A phenylalanine on one helix of the target, flanked by isoleucine, methionine and leucine, marks the greasy patch where this 84-residue minibinder sits. The target is a DUF4230 domain-containing protein from Sphingobacteriaceae.

Target sequence: MVEKIVSMGKLELVKYSMKDVIEKKEIRNILPDKRILFVAVGEVTGCIDLTKIKKSDIMPSGTDSLTVFLPKPEICYVKLDHQQSKVYDVSGAWFPGDSKNMVEDIYKIAERQILENAGKQDILGKTSENARLIFRPMLENISGKKVGIKFRE

Starting binder: EIEIRSRALQGIIQLFFRFDGDDDDDDDDDEEAYLQPLIKLFAYVLEATDDDEETAKEILKKAKKNAKEFLKFYEKYYEARAEQ

Predicted starting complex, target first:
Amino acid sequence: MVEKIVSMGKLELVKYSMKDVIEKKEIRNILPDKRILFVAVGEVTGCIDLTKIKKSDIMPSGTDSLTVFLPKPEICYVKLDHQQSKVYDVSGAWFPGDSKNMVEDIYKIAERQILENAGKQDILGKTSENARLIFRPMLENISGKKVGIKFRE
Amino acid sequence: EIEIRSRALQGIIQLFFRFDGDDDDDDDDDEEAYLQPLIKLFAYVLEATDDDEETAKEILKKAKKNAKEFLKFYEKYYEARAEQ
Repeated sequence: MVEKIVSMGKLELVKYSMKDVIEKKEIRNILPDKRILFVAVGEVTGCIDLTKIKKSDIMPSGTDSLTVFLPKPEICYVKLDHQQSKVYDVSGAWFPGDSKNMVEDIYKIAERQILENAGKQDILGKTSENARLIFRPMLENISGKKVGIKFRE
Repeated sequence: EIEIRSRALQGIIQLFFRFDGDDDDDDDDDEEAYLQPLIKLFAYVLEATDDDEETAKEILKKAKKNAKEFLKFYEKYYEARAEQ
């Protein structure tokens, strides 16, 4: 289990479970509007890519302190749950030939919206905060020094 | 023209970090390739803060032990979140 999470060198530190209701409305000048609702269920995961750590990222600073630069936090997964996500045709204007393209378009919109919402909920800042909480105590114990955690550009 | 509206209903899973114990496992196979990034980080820290009392082998052995301890704590955290 854990080796799958770390196997690509990325440590997962924050996982947001998100549910959103997205309305897609096609506004038409002459014809009635097309409306569908999409209940999107998904996850967004914040990670740090540990393979990017270099020896130069470990910087002694003074006699009793150490600065460790960690890689910049990133979003490593955005995943919709296709079994829990559901499409509802509110207007009844759905054509059979549109279903495949419509579902693909809605999933792309939902992923983008979930990503935007995760950003608004500060997932990258939470990833940084959790990295500090997890790494600082262990690095201080191992080194015997006070450790400052910073993040690279 | 397409108008998209979102009514966000969001859950946020907070990481609950706990570091209170160890549970070590002696030498295994080299299947622990997934640990290499953590071992590298800890080895760099040990090397940077160690005088010249320890050999590279001793530093790597300590780094491997601490990487395993880190992951055991992380694994317990991960499983607690997966039960929700």

That phenylalanine is target Phe135. The binder's first helix covers it and its neighbours with Leu38, Leu41 and Phe42, and the second helix adds Phe70. All structures and binding outcomes here come from computation, and none has been measured. Each mutant carries substitutions in the binder and is compared with its parent, the best design so far, called the incumbent.

## Mutant 1

In Ile12Gly/Ile13Thr/Phe70Asn/Arg81Leu, only Phe70 has steady partners to begin with: target Leu11, Ile134, Phe135 and Met138. Predicted affinity is about the same, so the incumbent stays. Asn70 loses that packing, but the pose shifts, Gly12 forms a backbone hydrogen bond with target Ser17, and Thr13 hydrogen-bonds to target Lys126. Gains along the binder's strand may offset the lost ring.

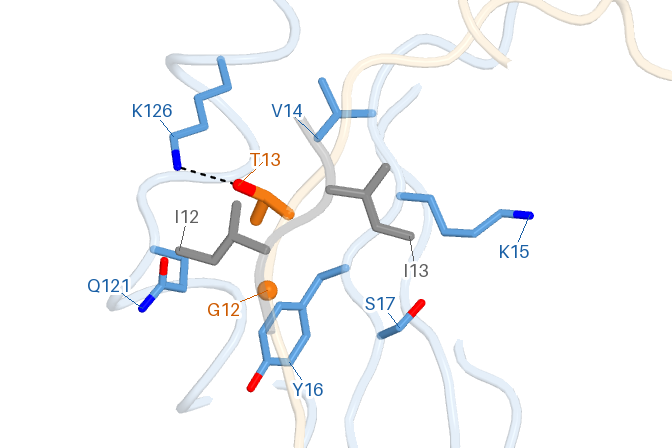
Ile13Thr and Ile12Gly near target Val14, Tyr16, Ser17 and Lys126, with the old binder laid onto the new pose, old side chains gray, new ones orange and target residues blue. In every panel, a dashed line is a polar contact in that particular model; the text goes by what most predictions agree on, which may be fewer bonds.

## Mutant 2

Phe42Leu replaces a first-helix ring lying against target Met138, Leu139 and Ile142. The mutant is predicted to bind far worse and cannot be placed with confidence. Leucine is still hydrophobic, so this patch probably needs the size and flat face of phenylalanine.

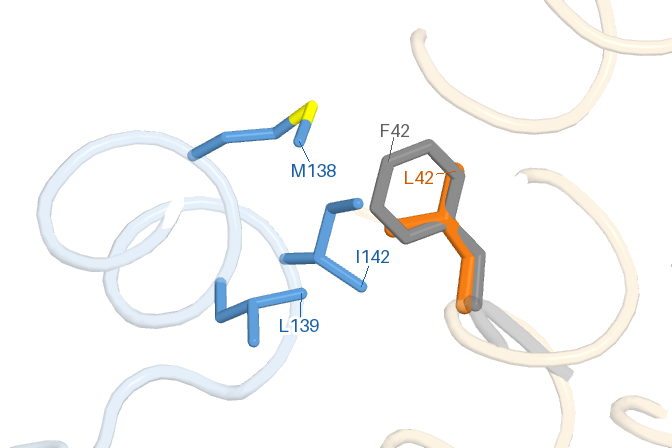
Phe42Leu beside target Met138, Leu139 and Ile142.

## Mutant 3

Leu15Phe enlarges a strand residue with no steady target partner. The prediction is essentially level, and the substitution is dropped. Phe15 reaches target Ile134 in a shifted pose, showing that a new contact need not bring a net gain.

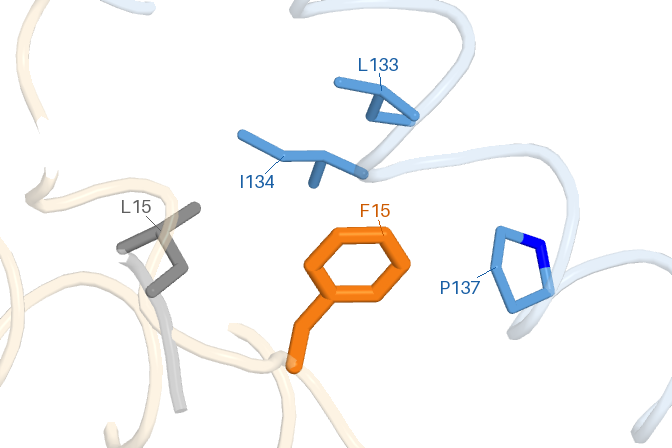
Leu15Phe near target Leu133, Ile134 and Pro137, with the old binder overlaid on the new pose.

## Mutant 4

Ala8Leu/Pro37Ser/Leu38Met/Lys40Arg mainly alters the first helix. Pro37 rests on target Leu50, Leu38 on target Leu50 and Phe135, and Lys40 grazes target Thr51 and Ile53; Ala8 has no lasting contact. This mutant comes out far behind in the prediction, with no reliable pose. Disturbed packing around target Leu50 is plausible, but no single substitution can be blamed.

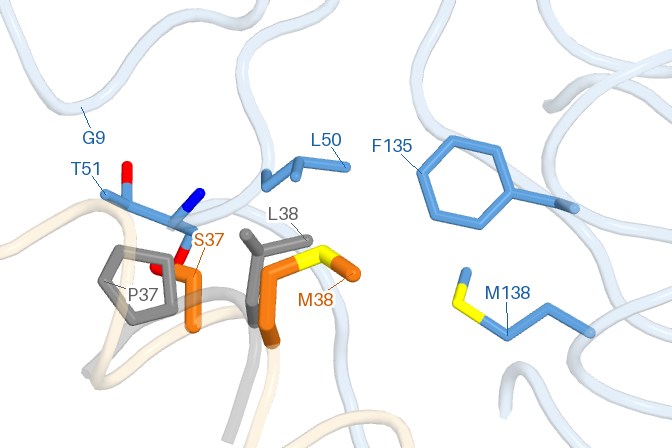
Pro37Ser and Leu38Met near target Leu50, Thr51 and Phe135.

## Mutant 5

Ser6Tyr/Ile13Tyr/Thr49Asp/Phe70Ile changes two unengaged strand residues, along with Thr49, which meets target Leu66, Ser143 and Lys145, and Phe70 on the greasy patch. The modelled interaction gets weaker. The binder sits differently, the new tyrosines and Asp49 find no steady partners, and Ile70 touches target Pro137 and Met138. Lost packing from both helices may be responsible.

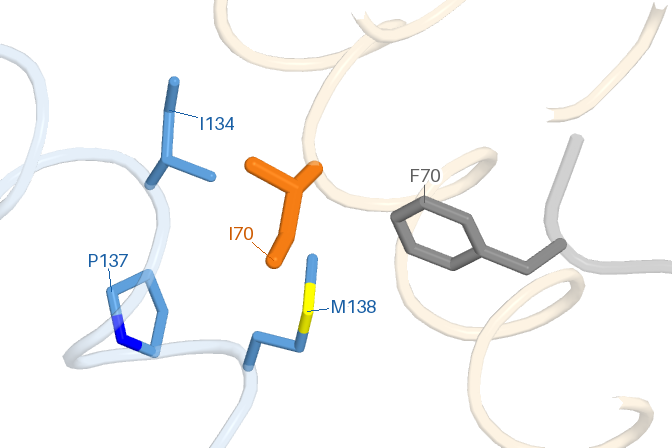
Phe70Ile near target Ile134, Pro137 and Met138, with the old binder overlaid on the new pose.

## Mutant 6

Phe17Val shrinks a loop residue that has no steady hold on the target. Predicted affinity hardly moves, and Phe17 stays. Valine is equally unengaged, which probably explains the indifference in this pose.

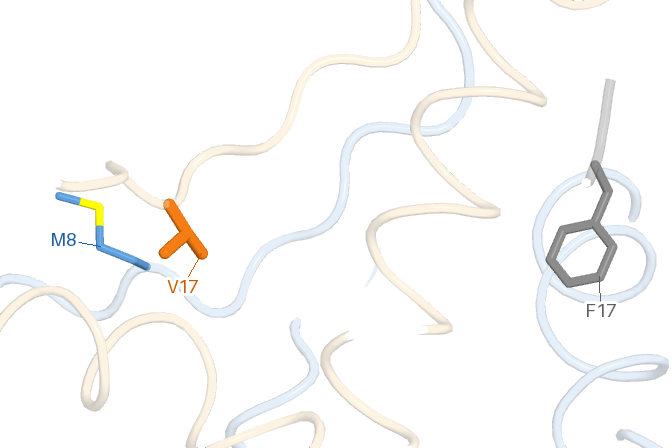
Phe17Val near target Met8, with the old binder overlaid on the new pose.

## Mutant 7

Leu41Ile reshapes a first-helix side chain touching target Ile53 and Phe135. The mutant is predicted to bind about as well and is not kept. In a shifted pose, Ile41 retains both partners and adds target Leu50, suggesting that either branching pattern fits.

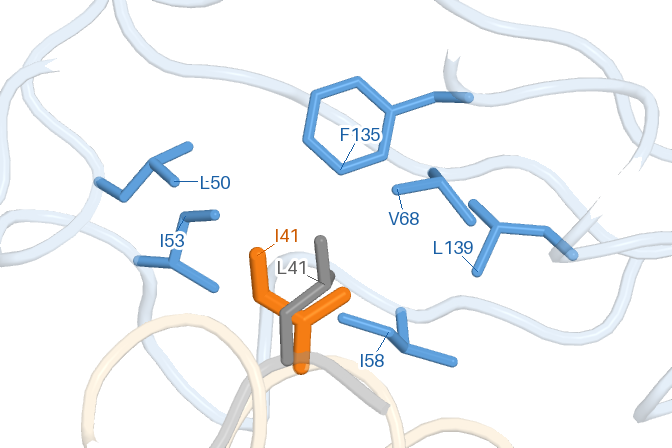
Leu41Ile among target Leu50, Ile53 and Phe135.

## Mutant 8

Leu38Ala/Thr49Asn/Glu69Ala/Phe70Leu involves both helices. Leu38 and Phe70 share target Phe135, Thr49 lies against target Leu66, Ser143 and Lys145, and Glu69 brushes target Met138. Predicted affinity is far lower, and no trustworthy pose emerges. Shrinking two side chains over the same patch may leave it poorly covered, though the effects cannot be separated.

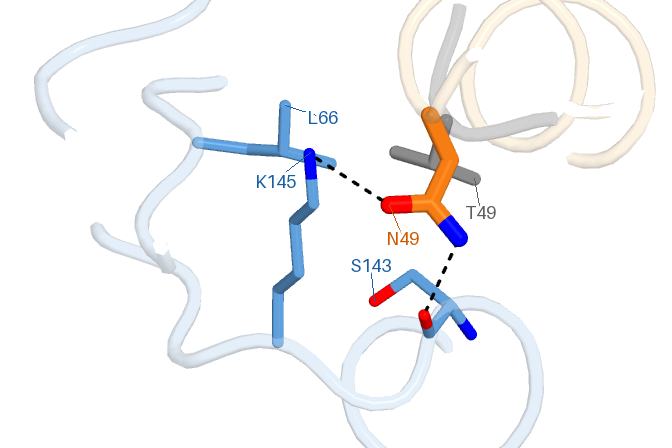
Thr49Asn beside target Leu66, Ser143 and Lys145.

## Mutant 9

Ile12Arg/Glu47Gln changes an unengaged strand residue and a helix glutamate that forms a salt bridge with target Lys55. The mutant is predicted to bind better and becomes the incumbent.

Gln47 now only skims target Lys55, but the pose shifts, and the backbones of binder Arg12 and Gln10 hydrogen-bond to those of target Ser17 and Lys19. Binder Ile2 and Leu9 also gain packing, while Phe70 and Tyr74 leave target Leu11. Strand pairing probably outweighs the losses. Since Arg12 bonds through its backbone, the contacts do not establish a need for its charge.

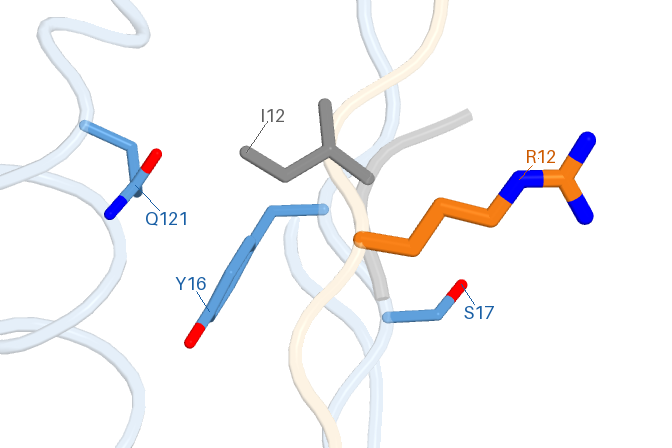
Ile12Arg near target Tyr16, Ser17 and Gln121.

## Mutant 10

Ile4Leu alters a strand residue now resting on target Ile109. The modelled interaction is about as strong, so Ile4 remains. Leu4 keeps that partner and adds target Lys24; the two isomers seem interchangeable here.

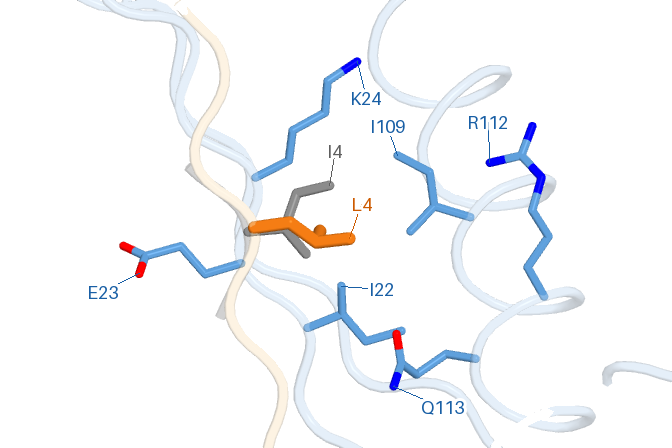
Ile4Leu near target Lys24 and Ile109.

## Mutant 11

In Arg5Ala/Asp51Tyr, the strand's Arg5 pairs with the backbone of target Glu23, while the loop's Asp51 has no steady partner. The prediction is roughly a tie, and the incumbent stands. Ala5 preserves the pairing, which needs no long side chain. Tyr51 hydrogen-bonds to the backbone of target Ser143, perhaps balanced by contacts lost along the binder's first helix.

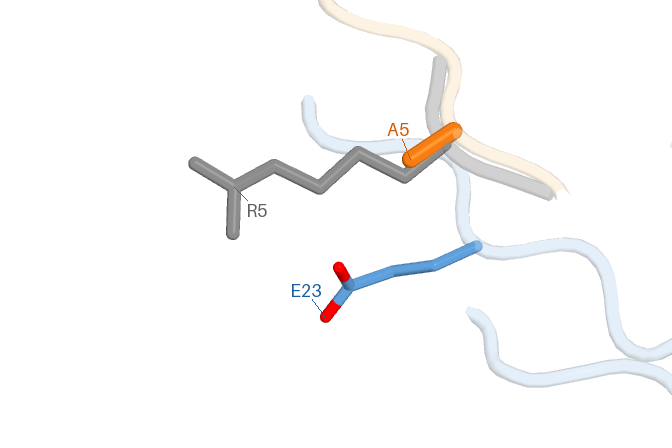
Arg5Ala beside target Glu23.

## Mutant 12

Arg5Ala/Phe16Ile/Pro37Glu/Thr49Ala again trims the residue paired with target Glu23. In the loop, Phe16 lies against target Glu12, Val14, Lys15 and Thr45. In the first helix, Pro37 meets target Gly9, Leu50 and Thr51, and Thr49 meets target Leu66, Ser143 and Lys145. This mutant comes out ahead in the prediction, and all four substitutions are carried forward.

Ala5 and Ile16 keep their backbone bonds, and Ile16 packs against target Leu13 in place of Thr45. Glu37 retains target Leu50 and Thr51, and Ala49 retains target Ser143 and Lys145. Isoleucine generally suits extended backbones, and glutamate and alanine suit helices, so the binder may hold its shape better. No one substitution can take the credit.

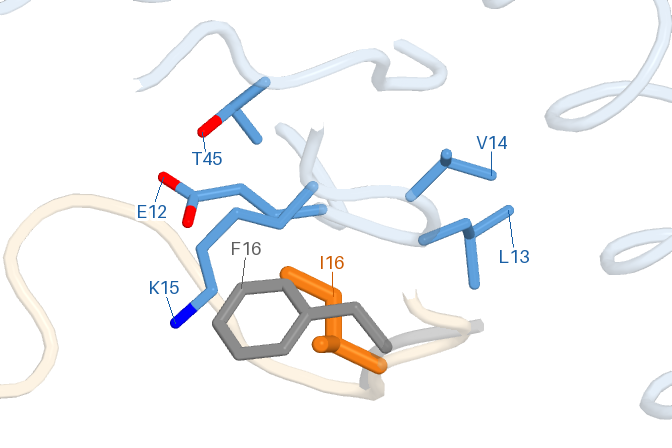
Phe16Ile near target Glu12, Leu13, Val14, Lys15 and Thr45.

## Mutant 13

Phe17Arg puts a charge where the loop's ring now contacts target Leu11 and Ile134. The modelled interaction gets much weaker. Arg17 finds no steady partner, and binder Ile16 and Arg18 lose backbone hydrogen bonds to target Asn130 and Glu12. The ring, dispensable in the starting pose, appears to have become a hydrophobic anchor for the loop.

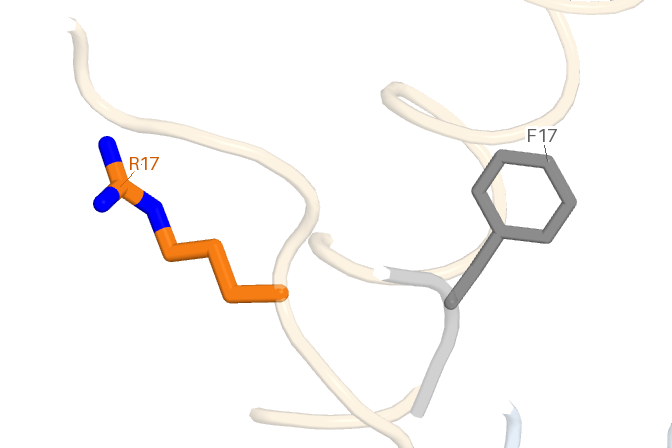
Phe17Arg, with the old binder overlaid on the new pose and no target residue near enough to draw.

## Mutant 14

Glu1Asn/Glu3Lys/Ser6Leu/Leu15Lys runs along the strand. Glu1 and Glu3 pair with the backbones of target Ile27 and Lys25, Ser6 touches target Ile22 and Gln113, and Leu15 touches target Asn130. Predicted affinity is lower. The pose shifts, Leu6 merely grazes target Leu13 and Asn130, and the other new residues have no steady contacts. Added positive charge near the target's lysine-rich strand may discourage pairing.

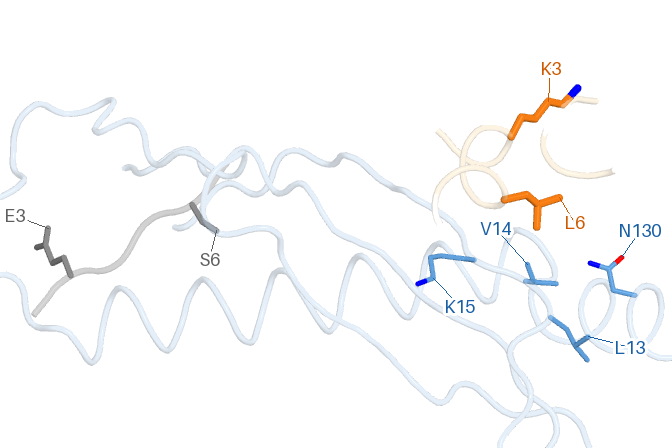
Ser6Leu and Glu3Lys with target Leu13, Val14, Lys15 and Asn130, the old binder overlaid on the new pose.

## Mutant 15

Tyr34Val shrinks a first-helix residue that leans on target Met8. The modelled interaction gets stronger, making this the incumbent. Val34 settles against target Gly9, and farther away binder Ser6 gains a hydrogen bond to target Gln113. A compact side chain may fit this target loop more closely.

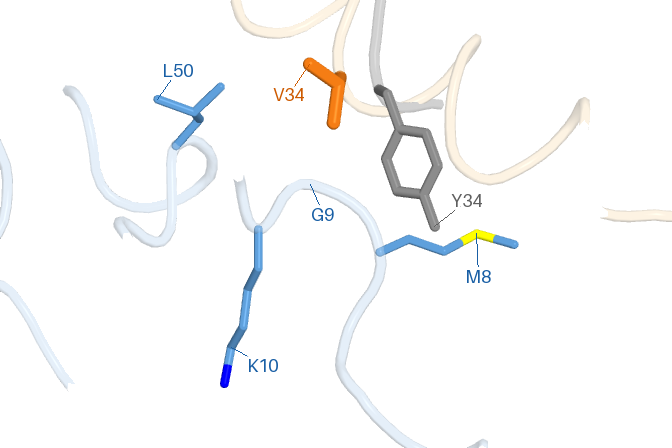
Tyr34Val near target Met8, Gly9, Lys10 and Leu50.

## Mutant 16

Asp26Glu/Glu32Lys changes a loop residue and a helix residue, neither in steady contact with the target. Predicted affinity is little changed, and neither is kept. Both new residues remain unengaged, which likely makes even the charge reversal harmless.

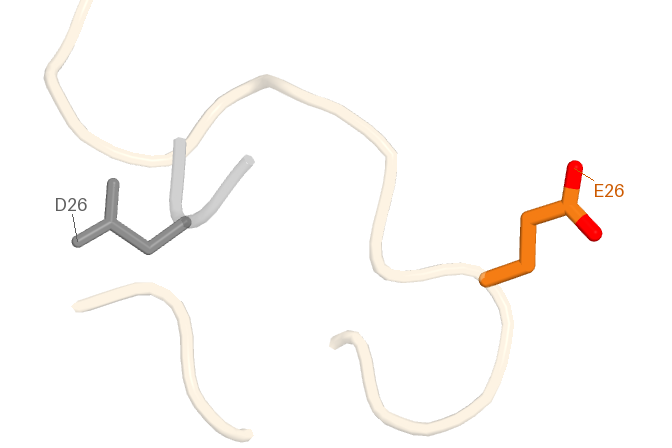
Asp26Glu, with the old binder overlaid on the new pose and no target residue within drawing range.

## Mutant 17

In Glu1Asn/Gln10Met/Phe17Val/Tyr44Trp, the two strand residues pair with target Ile27 and Lys19. Phe17 covers target Leu11 and Ile134, and Tyr44 lies along target Ile53, Lys54, Lys55 and Ile58. The mutant is predicted to bind far worse.

Both backbone bonds survive a shift in pose, but Val17 holds only target Ile134, Trp44 has no steady partner, and binder Val34 and Glu37 lose their packing. Tryptophan may be too bulky, valine too short, or both.

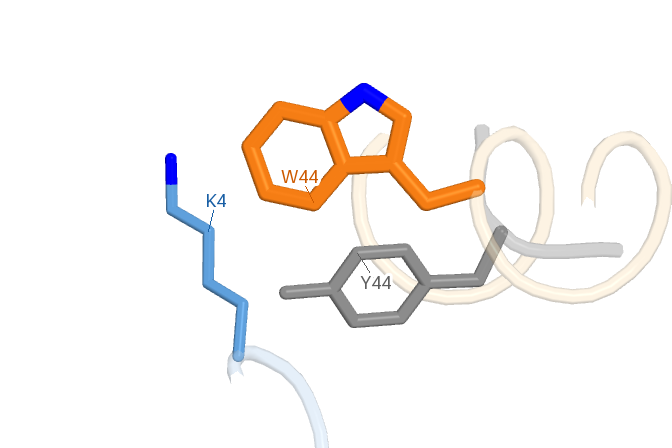
Tyr44Trp near target Lys4, with the old binder overlaid on the new pose.

## Mutant 18

Phe70Ile, alone this time, replaces the second-helix ring on target Ile134, Phe135 and Met138. It comes out far behind in the prediction. Ile70 touches target Met138 and Asn141 but misses Ile134 and Phe135, and binder Val45 and Ala49 lose some packing too. The ring's reach probably matters; its tolerated loss in mutant 1 came with new strand contacts that may have masked the cost.

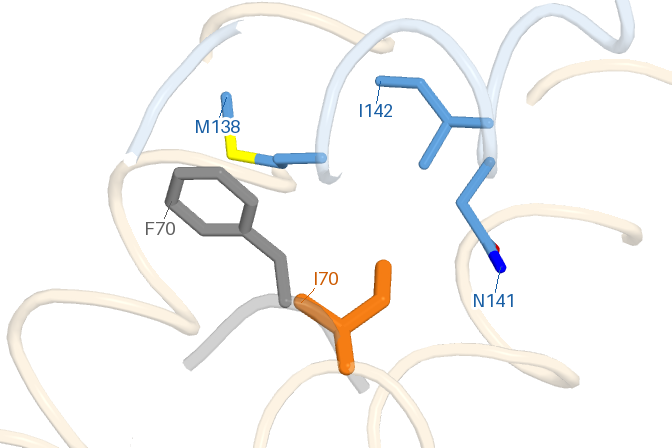
Phe70Ile near target Met138, Asn141 and Ile142, with the old binder overlaid on the new pose.

## What the target asks of a binder

The best design is mutant 15, which carries Arg5Ala/Ile12Arg/Phe16Ile/Tyr34Val/Pro37Glu/Glu47Gln/Thr49Ala. It is predicted to bind far better than the start, with a confidently modelled interface.

Final binder: EIEIASRALQGRIQLIFRFDGDDDDDDDDDEEAVLQELIKLFAYVLQAADDDEETAKEILKKAKKNAKEFLKFYEKYYEARAEQ

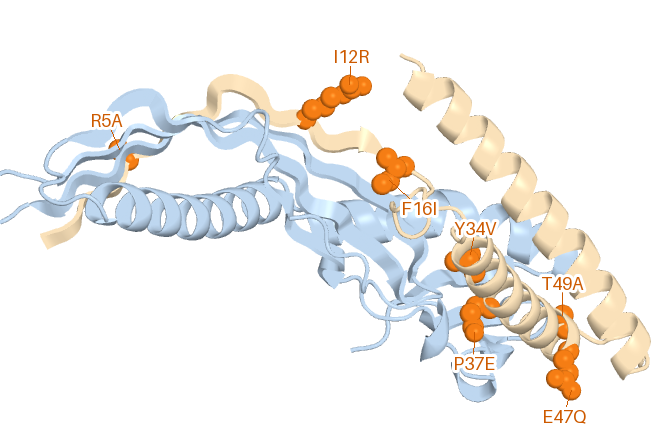
The final complex, with the target pale blue, the binder pale orange and side chains that differ from the start as orange spheres.

The predictions favor a binder that combines backbone pairing, from target Glu12 to Ile27, with hydrophobic cover around target Phe135. The binder's strand tolerates some variety, such as isoleucine or leucine at 4 and arginine or alanine at 5. The clearest side-chain preferences are for phenylalanine at binder positions 42 and 70 and, once the strand pairs, at 17. Position 41 accepts leucine or isoleucine, and 34 favors compact valine over tyrosine. Binder Leu38 and Tyr44 also look worth keeping, though that evidence comes only from combined substitutions.

The predictions disfavor trading the anchoring rings for smaller aliphatic side chains, placing arginine against target Leu11 and Ile134, and changes that unpair the start of the binder's strand.